Client: How does a binder grip a site where exposed hydrophobic and aromatic side chains lie among loops whose backbone needs polar partners? My target is a phosphotransferase system EIIB component type 2/3 domain-containing protein from Eubacteriales.

The target sequence is: MLKIIVVCGMGLGSSHYISMNVIDILKSHEIHANVENCDLLSAFSKEGHIFIGADYFMEQLEDQPFKVCLDDLFDKEELEKKLLEAVDSFYESN

The starting design, a 70-residue helical minibinder, is: SSPEERIIELIRRELPPEQYRELKIIVRQLAADLDKMRGVFEFMINVVKGSEGPDETLIRVYERILEILN

Modelled complex:
Amino acid sequence: MLKIIVVCGMGLGSSHYISMNVIDILKSHEIHANVENCDLLSAFSKEGHIFIGADYFMEQLEDQPFKVCLDDLFDKEELEKKLLEAVDSFYESN
Amino acid sequence: SSPEERIIELIRRELPPEQYRELKIIVRQLAADLDKMRGVFEFMINVVKGSEGPDETLIRVYERILEILN
């Protein structure tokens, strides 16, 4: 099962907004995945296939090979493009 | 000063550094569309209010942000 981790700050509520968009995109493309939220500190030890978040969070997760680095957290077109590219890359490498 | 500048100063003053840094980026990303910014903060305040042990300081700051945006 594909596992997608949305990384957020310290309880701001923004990860729920992003996760809602991620779920909508996956559903519209018929991609089966588990979507989970976590804060940055938890993300350092989190197991997942694709990590999503702002550039400044993703820069700190240097060990993760499949990252969706968002320039604009609220641009659904950016999210869709980058998410689908990451899913394709993950399945091509695994 | 602009609503963006007022909000950034408010969050810098009232919130812990980690929350301030993340929220500043959010505010800057939404600064070009204040109606969208209001909608996002309306969504986020409800998420925070619905959490177990809600962060009352963050809620009050979000309320003040929404006042600036009205």
């Amino acid at each position: 099962m594909l596992k997608i981790i949305v990384v957020c700050g310290m309880g701001l509520g923004s990860s729920h907004y992003i996760s809602m968009n991620v779920i909508d995109i996956l559903k519209s493309h018929e991609i089966h995945a588990n979507v989970e939220n976590c804060d940055l500190l938890s993300a350092f030890s989190k197991e997942g296939h694709i990590f999503i978040g702002a550039d400044y969070f993703m820069e700190q997760l240097e060990d993760q090979p499949f990252k969706v680095c968002l320039d604009d957290l609220f641009d659904k077109e950016e999210l869709e493009k980058k998410l689908l590219e990451a899913v394709d890359s993950f399945y091509e490498s695994n | 000063s602009s609503p963006e500048e007022r909000i950034i100063e408010l969050i810098r003053r009232e919130l812990p550094p980690e929350q301030y840094r993340e929220l500043k980026i959010i505010v800057r990303q939404l600064a070009a569309d204040l109606d969208k910014m209001r909608g996002v903060f309306e969504f986020m305040i409800n998420v925070v209010k619905g959490s177990e042990g809600p962060d009352e300081t963050l809620i009050r700051v979000y309320e003040r942000i929404l006042e600036i945006l009205n």

Consultant: It has to cover nonpolar surface without leaving buried polar groups unpaired. All the structures and binding outcomes here come from computation rather than measurement. Binder helices 2, 3 and 4 meet two target loops, Gly9 to Gly13 and Asp71 to Phe74, and the helices nearby. Each variant makes one replacement in the template, meaning the best design so far, and is compared with it.

Client: What does Tyr62Val do in binder helix 4?

Consultant: It gives a far poorer predicted binder. Tyr62 hydrogen-bonds to the backbone of target Leu12, and with valine no reliable binding arrangement emerges. Valine is short and has no hydroxyl, so losing that bond is a plausible cause.

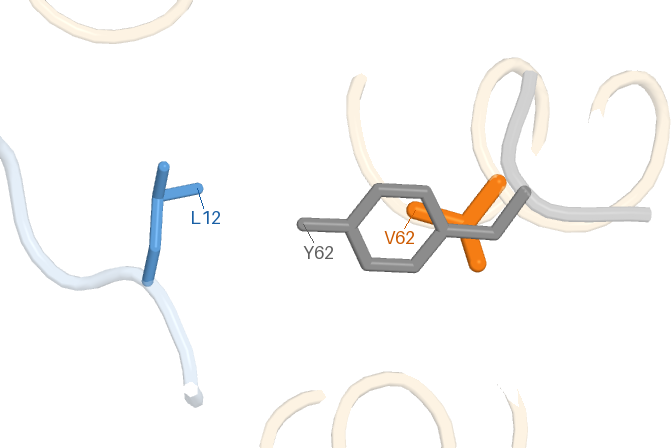
Tyr62Val beside target Leu12, with the old side chain gray, the new one orange and target residues blue. These views use one predicted model apiece and draw its polar contacts as dashes; the text goes by what most predictions agree on, which may be fewer bonds.

Client: And Lys36Arg, in helix 3?

Consultant: The calculation strongly disfavors it. Lys36 lies against target Phe74 and hydrogen-bonds to its backbone, whereas the arginine variant cannot be placed with confidence. The charge is unchanged, so the broader guanidinium group may fit badly.

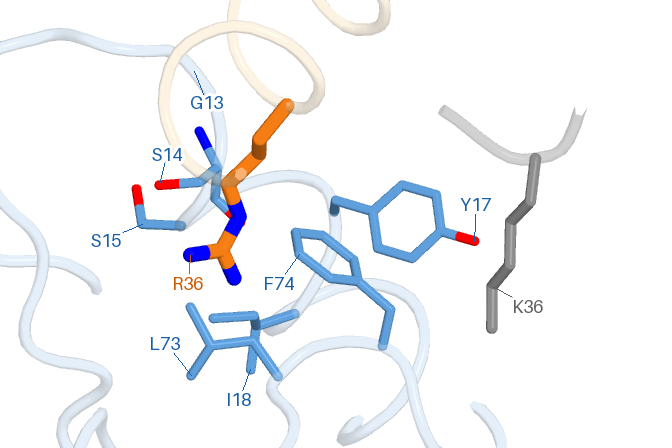
Lys36Arg laid onto the template's pose, with target residues including Tyr17, Leu73 and Phe74.

Client: What about Gln19Lys, in helix 2?

Consultant: This variant is superior by the score and becomes the template. Gln19 touches target Met10 and Leu12 and hydrogen-bonds to the Met10 backbone; lysine keeps only the Leu12 contact. Binder Glu22 also loses its bond to target Met10, and binder Gln29 loses its contact with target Asp72 and its bond to Leu73. These losses do not explain the gain.

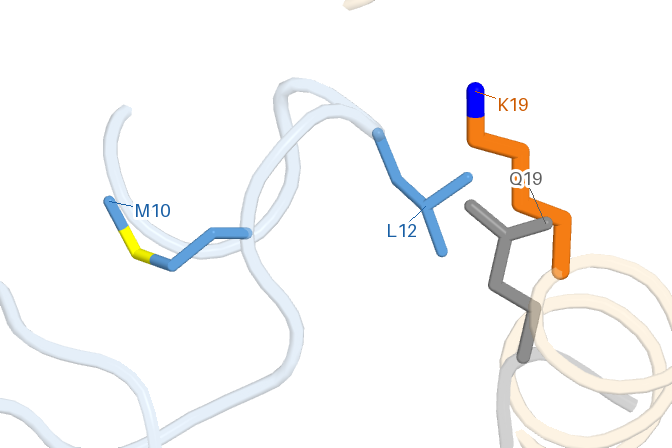
Gln19Lys with target Met10 and Leu12.

Client: How does Val47Tyr fare in helix 3?

Consultant: It is inferior by the score, so valine stays. Both side chains rest on target Gly13 and His16, and tyrosine adds a hydrogen bond to His16. Accommodating a large ring so near the target backbone may cost more than that bond returns.

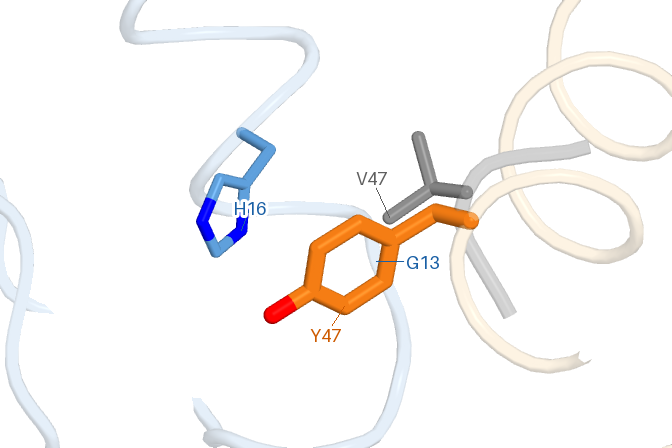
Val47Tyr with target Gly13 and His16.

Client: What happens with Lys36Phe?

Consultant: It is a better predicted binder and the new template. Phenylalanine gives up lysine's backbone bond to target Phe74, but still touches that residue and reaches target Tyr17 too. A nonpolar ring probably suits these aromatic neighbors. Binder Glu22 also regains its contact with target Gly9 and its bond to Met10, and binder Gln29 again touches target Asp72, which may contribute.

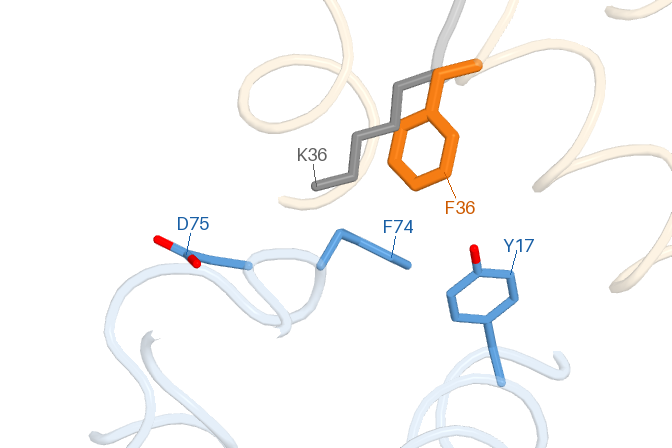
Lys36Phe with target Tyr17, Phe74 and Asp75.

Client: Arg13Glu reverses a charge in helix 1. What follows?

Consultant: The score is about level, and the template keeps arginine. Neither side chain has a lasting contact with the target, which may be why the charge matters little.

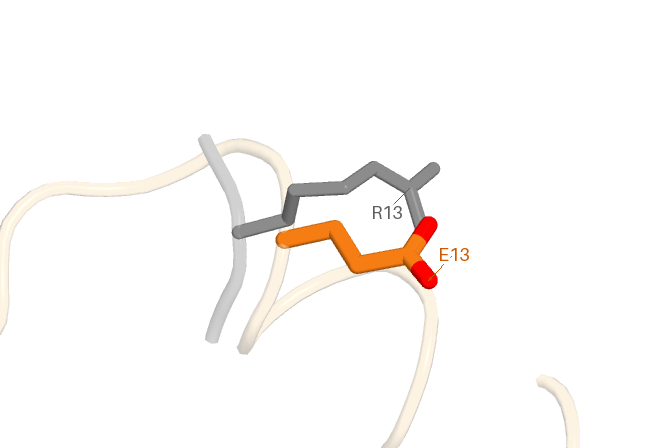
Arg13Glu, with no target residue close enough to draw.

Client: And Ile45Leu, in helix 3?

Consultant: The calculation has no real preference, so isoleucine stays. Although this helix carries several interface residues, neither isomer steadily engages the target from this position.

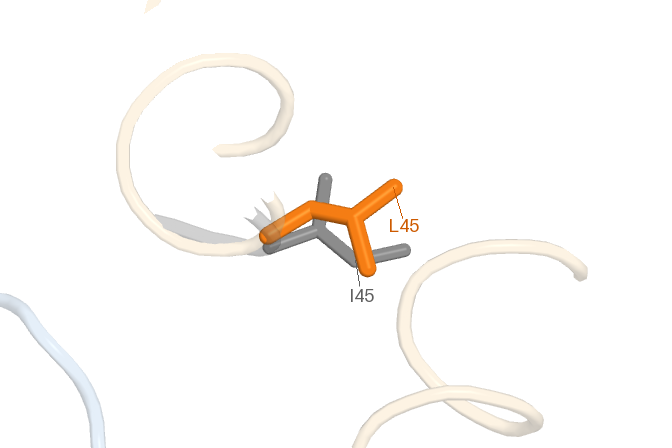
Ile45Leu, with no target residue within drawing range.

Client: What does Glu22Met do in helix 2?

Consultant: It makes a poorer predicted binder and is set aside. Glu22 touches target Gly9 and Phe57 and hydrogen-bonds to the Met10 backbone. Methionine touches target Leu12 and Phe57 but forms no such bond. This loop probably suits a carboxylate, which can accept a hydrogen bond from a backbone amide.

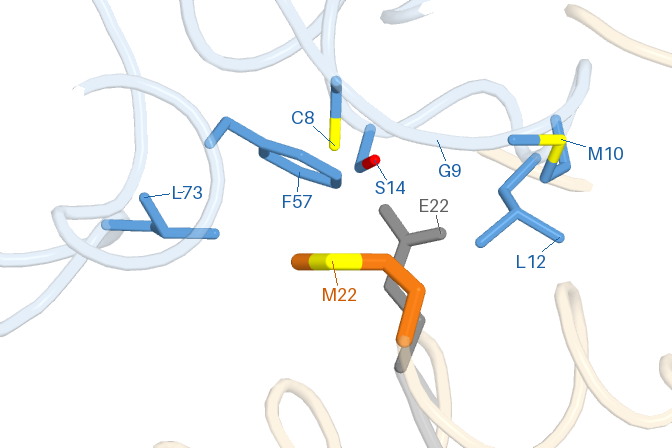
Glu22Met with target residues including Gly9, Met10, Leu12 and Phe57.

Client: How about Phe41Ile, in helix 3?

Consultant: Predicted binding is essentially unchanged, as is the template. Neither residue keeps contact with the target, and the binder appears to tolerate the smaller hydrophobic side chain.

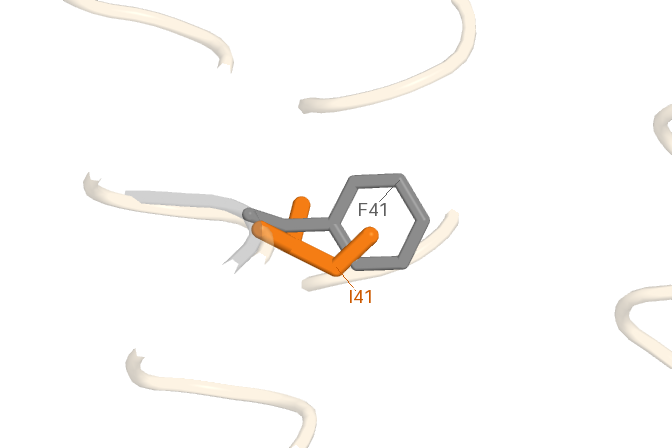
Phe41Ile, with no target residue near enough to show.

Client: And Gln29Lys, in helix 2?

Consultant: That variant is far inferior by the score. Gln29 hydrogen-bonds to the backbone of target Asp71 and Leu73 while lying against Asp72; lysine retains only the Asp71 bond. An amide can both donate and accept hydrogen bonds, whereas lysine only donates. The nearby acidic residues apparently do not make a positive charge an adequate substitute.

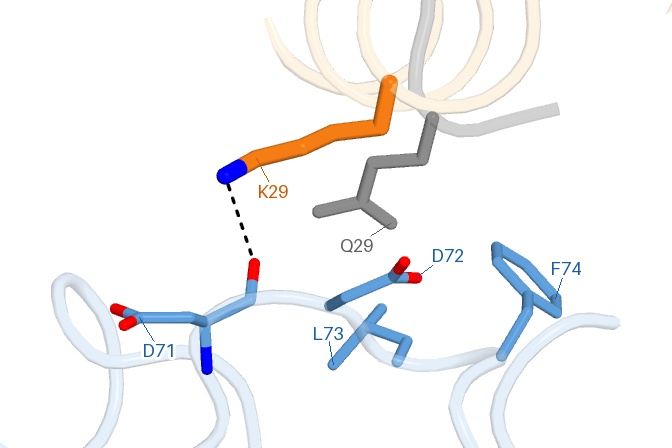
Gln29Lys with target Asp71, Asp72, Leu73 and Phe74.

Client: What comes of Ile11Ala, in helix 1?

Consultant: The calculation favors it, and Ala11 joins Lys19 and Phe36 in the template. Neither isoleucine nor alanine has a persistent target contact, so the interface offers no explanation. A change in how the binder's helices settle together is possible, but speculative.

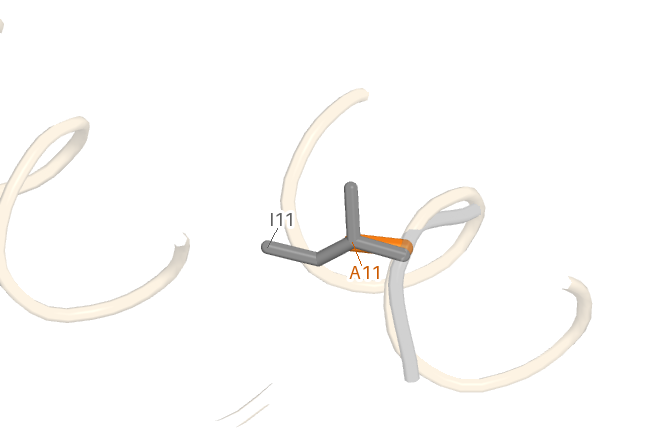
Ile11Ala, with no target residue close enough to draw.

Client: How does Gln29Met compare?

Consultant: It is a much poorer predicted binder. Methionine lies against target Asp72, Leu73 and Phe74, and binder Glu22 picks up target Phe57, but glutamine's bonds to the Asp71 and Leu73 backbone are gone. Together with the lysine result, this suggests that the loop needs the amide's paired hydrogen bonds more than added nonpolar contact.

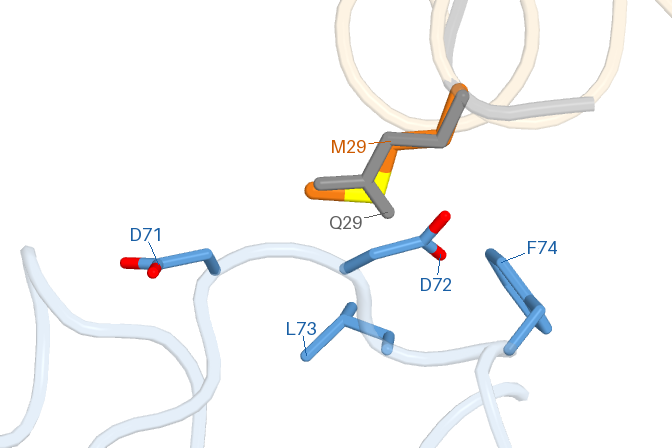
Gln29Met with target Asp71, Asp72, Leu73 and Phe74.

Client: What about Glu18Phe, in helix 2?

Consultant: It is disfavored by the calculation, and glutamate stays. Both residues touch target Met10, so the contacts leave the difference unexplained. The ring finds no new partner and may remain partly exposed to water.

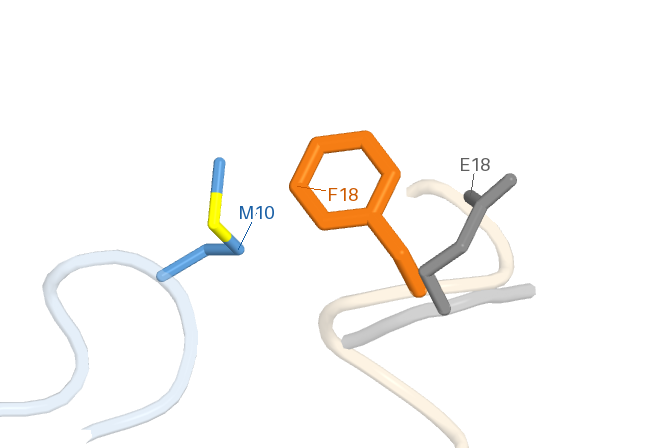
Glu18Phe with target Met10.

Client: Phe36Tyr adds a hydroxyl. What is the result?

Consultant: By the score, it is far inferior. Phe36 touches both target Tyr17 and Phe74. Tyrosine keeps the Tyr17 contact and hydrogen-bonds to it, but loses Phe74. Satisfying the hydroxyl may draw the ring out of its bridging position, so a small chemical addition could have a large geometric cost.

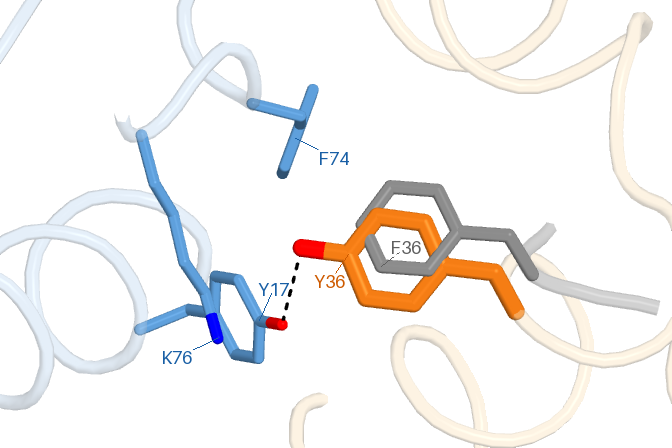
Phe36Tyr with target Tyr17, Phe74 and Lys76.

Client: What does Val47Tyr do on the present template?

Consultant: It again yields a poorer predicted binder. Tyrosine touches target Gly13 and His16 as valine does, this time without a hydrogen bond, while binder Ile26 gains contact with target Ser14. A setback both with and without the bond points toward size or shape as the difficulty.

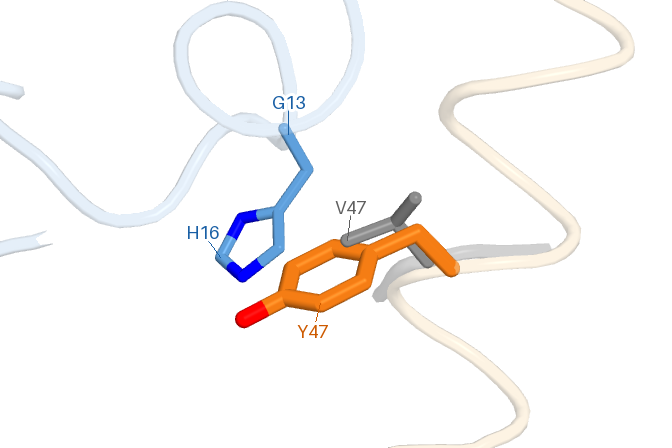
Val47Tyr beside target Gly13 and His16.

Client: And Leu30Arg, in helix 2?

Consultant: It is heavily disfavored by the calculation. Leu30 sits against target Phe74, and the arginine variant has no dependable modelled pose. A charged group is probably hard to accommodate where leucine helps shield that ring from water.

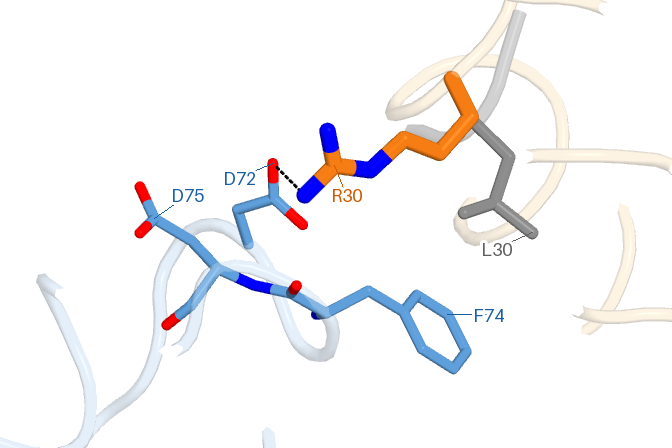
Leu30Arg with target Asp72, Phe74 and Asp75.

Client: How does Glu22Val fare?

Consultant: The variant is a far poorer predicted binder. In this template Glu22 touches target Gly9, Met10 and Leu12 and bonds to the Met10 backbone; with valine, the binder's placement is uncertain. Like methionine, valine lacks the carboxylate, but it is also shorter and less suited to a helix, which may explain its larger penalty.

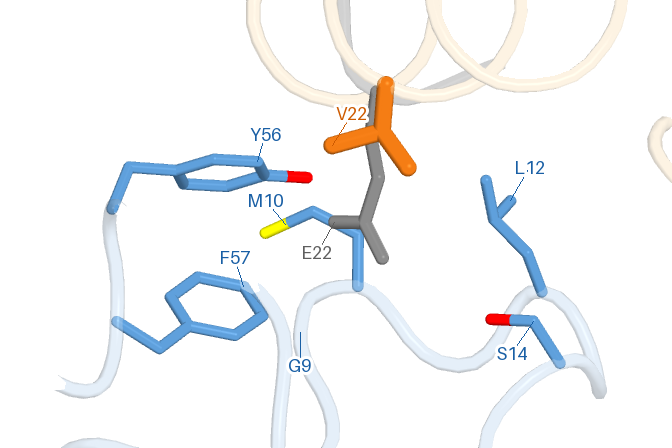
Glu22Val laid onto the template's pose, with target residues including Gly9, Met10 and Leu12.

Client: What happens with Phe43Gly, in helix 3?

Consultant: It is greatly inferior by the score. Phe43 spans target His16, Tyr17 and Met20, while glycine holds none of them, and binder Val40 loses target Tyr17 as well. Removing the ring probably uncovers this patch, and glycine may also loosen the helix.

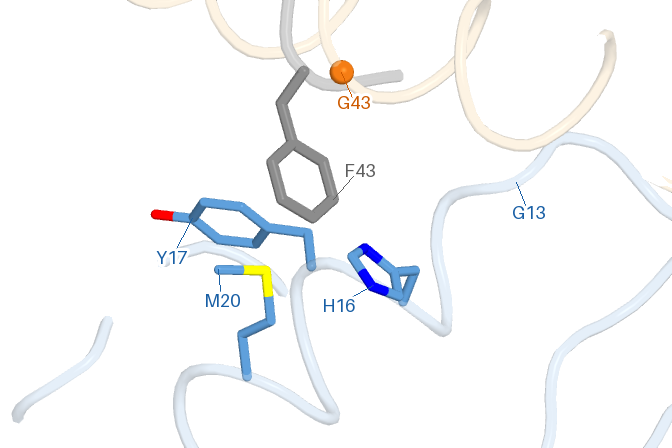
Phe43Gly with target Gly13, His16, Tyr17 and Met20.

Client: Which design is best overall?

Consultant: The template carrying Ile11Ala, Gln19Lys and Lys36Phe. It is a far better predicted binder than the starting design, and its interface is modelled with confidence.

Its sequence is: SSPEERIIELARRELPPEKYRELKIIVRQLAADLDFMRGVFEFMINVVKGSEGPDETLIRVYERILEILN

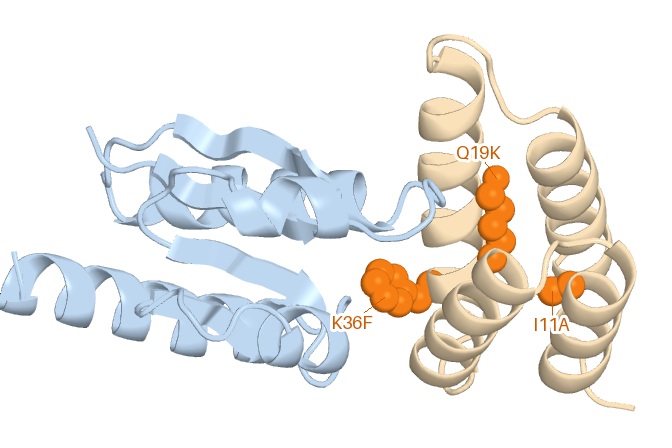
The final complex, with the target pale blue, the binder pale orange and the side chains changed by Ile11Ala, Gln19Lys and Lys36Phe as orange spheres.

Client: So what does this target want from a binder?

Consultant: The predictions favor polar side chains that reach its loop backbones: binder Glu22 to target Met10, binder Tyr62 to target Leu12, and the amide of binder Gln29 to target Asp71 and Leu73.

Around those bonds, they favor well-fitted nonpolar side chains. Binder Phe36 bridges target Tyr17 and Phe74, binder Leu30 covers Phe74, and binder Phe43 spans target His16, Tyr17 and Met20, with compact binder Val47 beside target Gly13. The binder's Leu23, Ile25, Ile26, Val40, Met44 and Leu58 add contacts, though no variant tests them. Lysine at binder position 19, alanine at 11 and glutamate at 18 are preferred over the alternatives tried, for unclear reasons.

The calculation argues against shortening binder residues 22, 43 or 62, trading the polar groups at 22 or 29 for nonpolar ones, and placing lysine at 29, arginine at 30 or 36, or tyrosine at 36 or 47. An extra hydrogen bond or contact is not enough by itself to improve predicted binding at this site.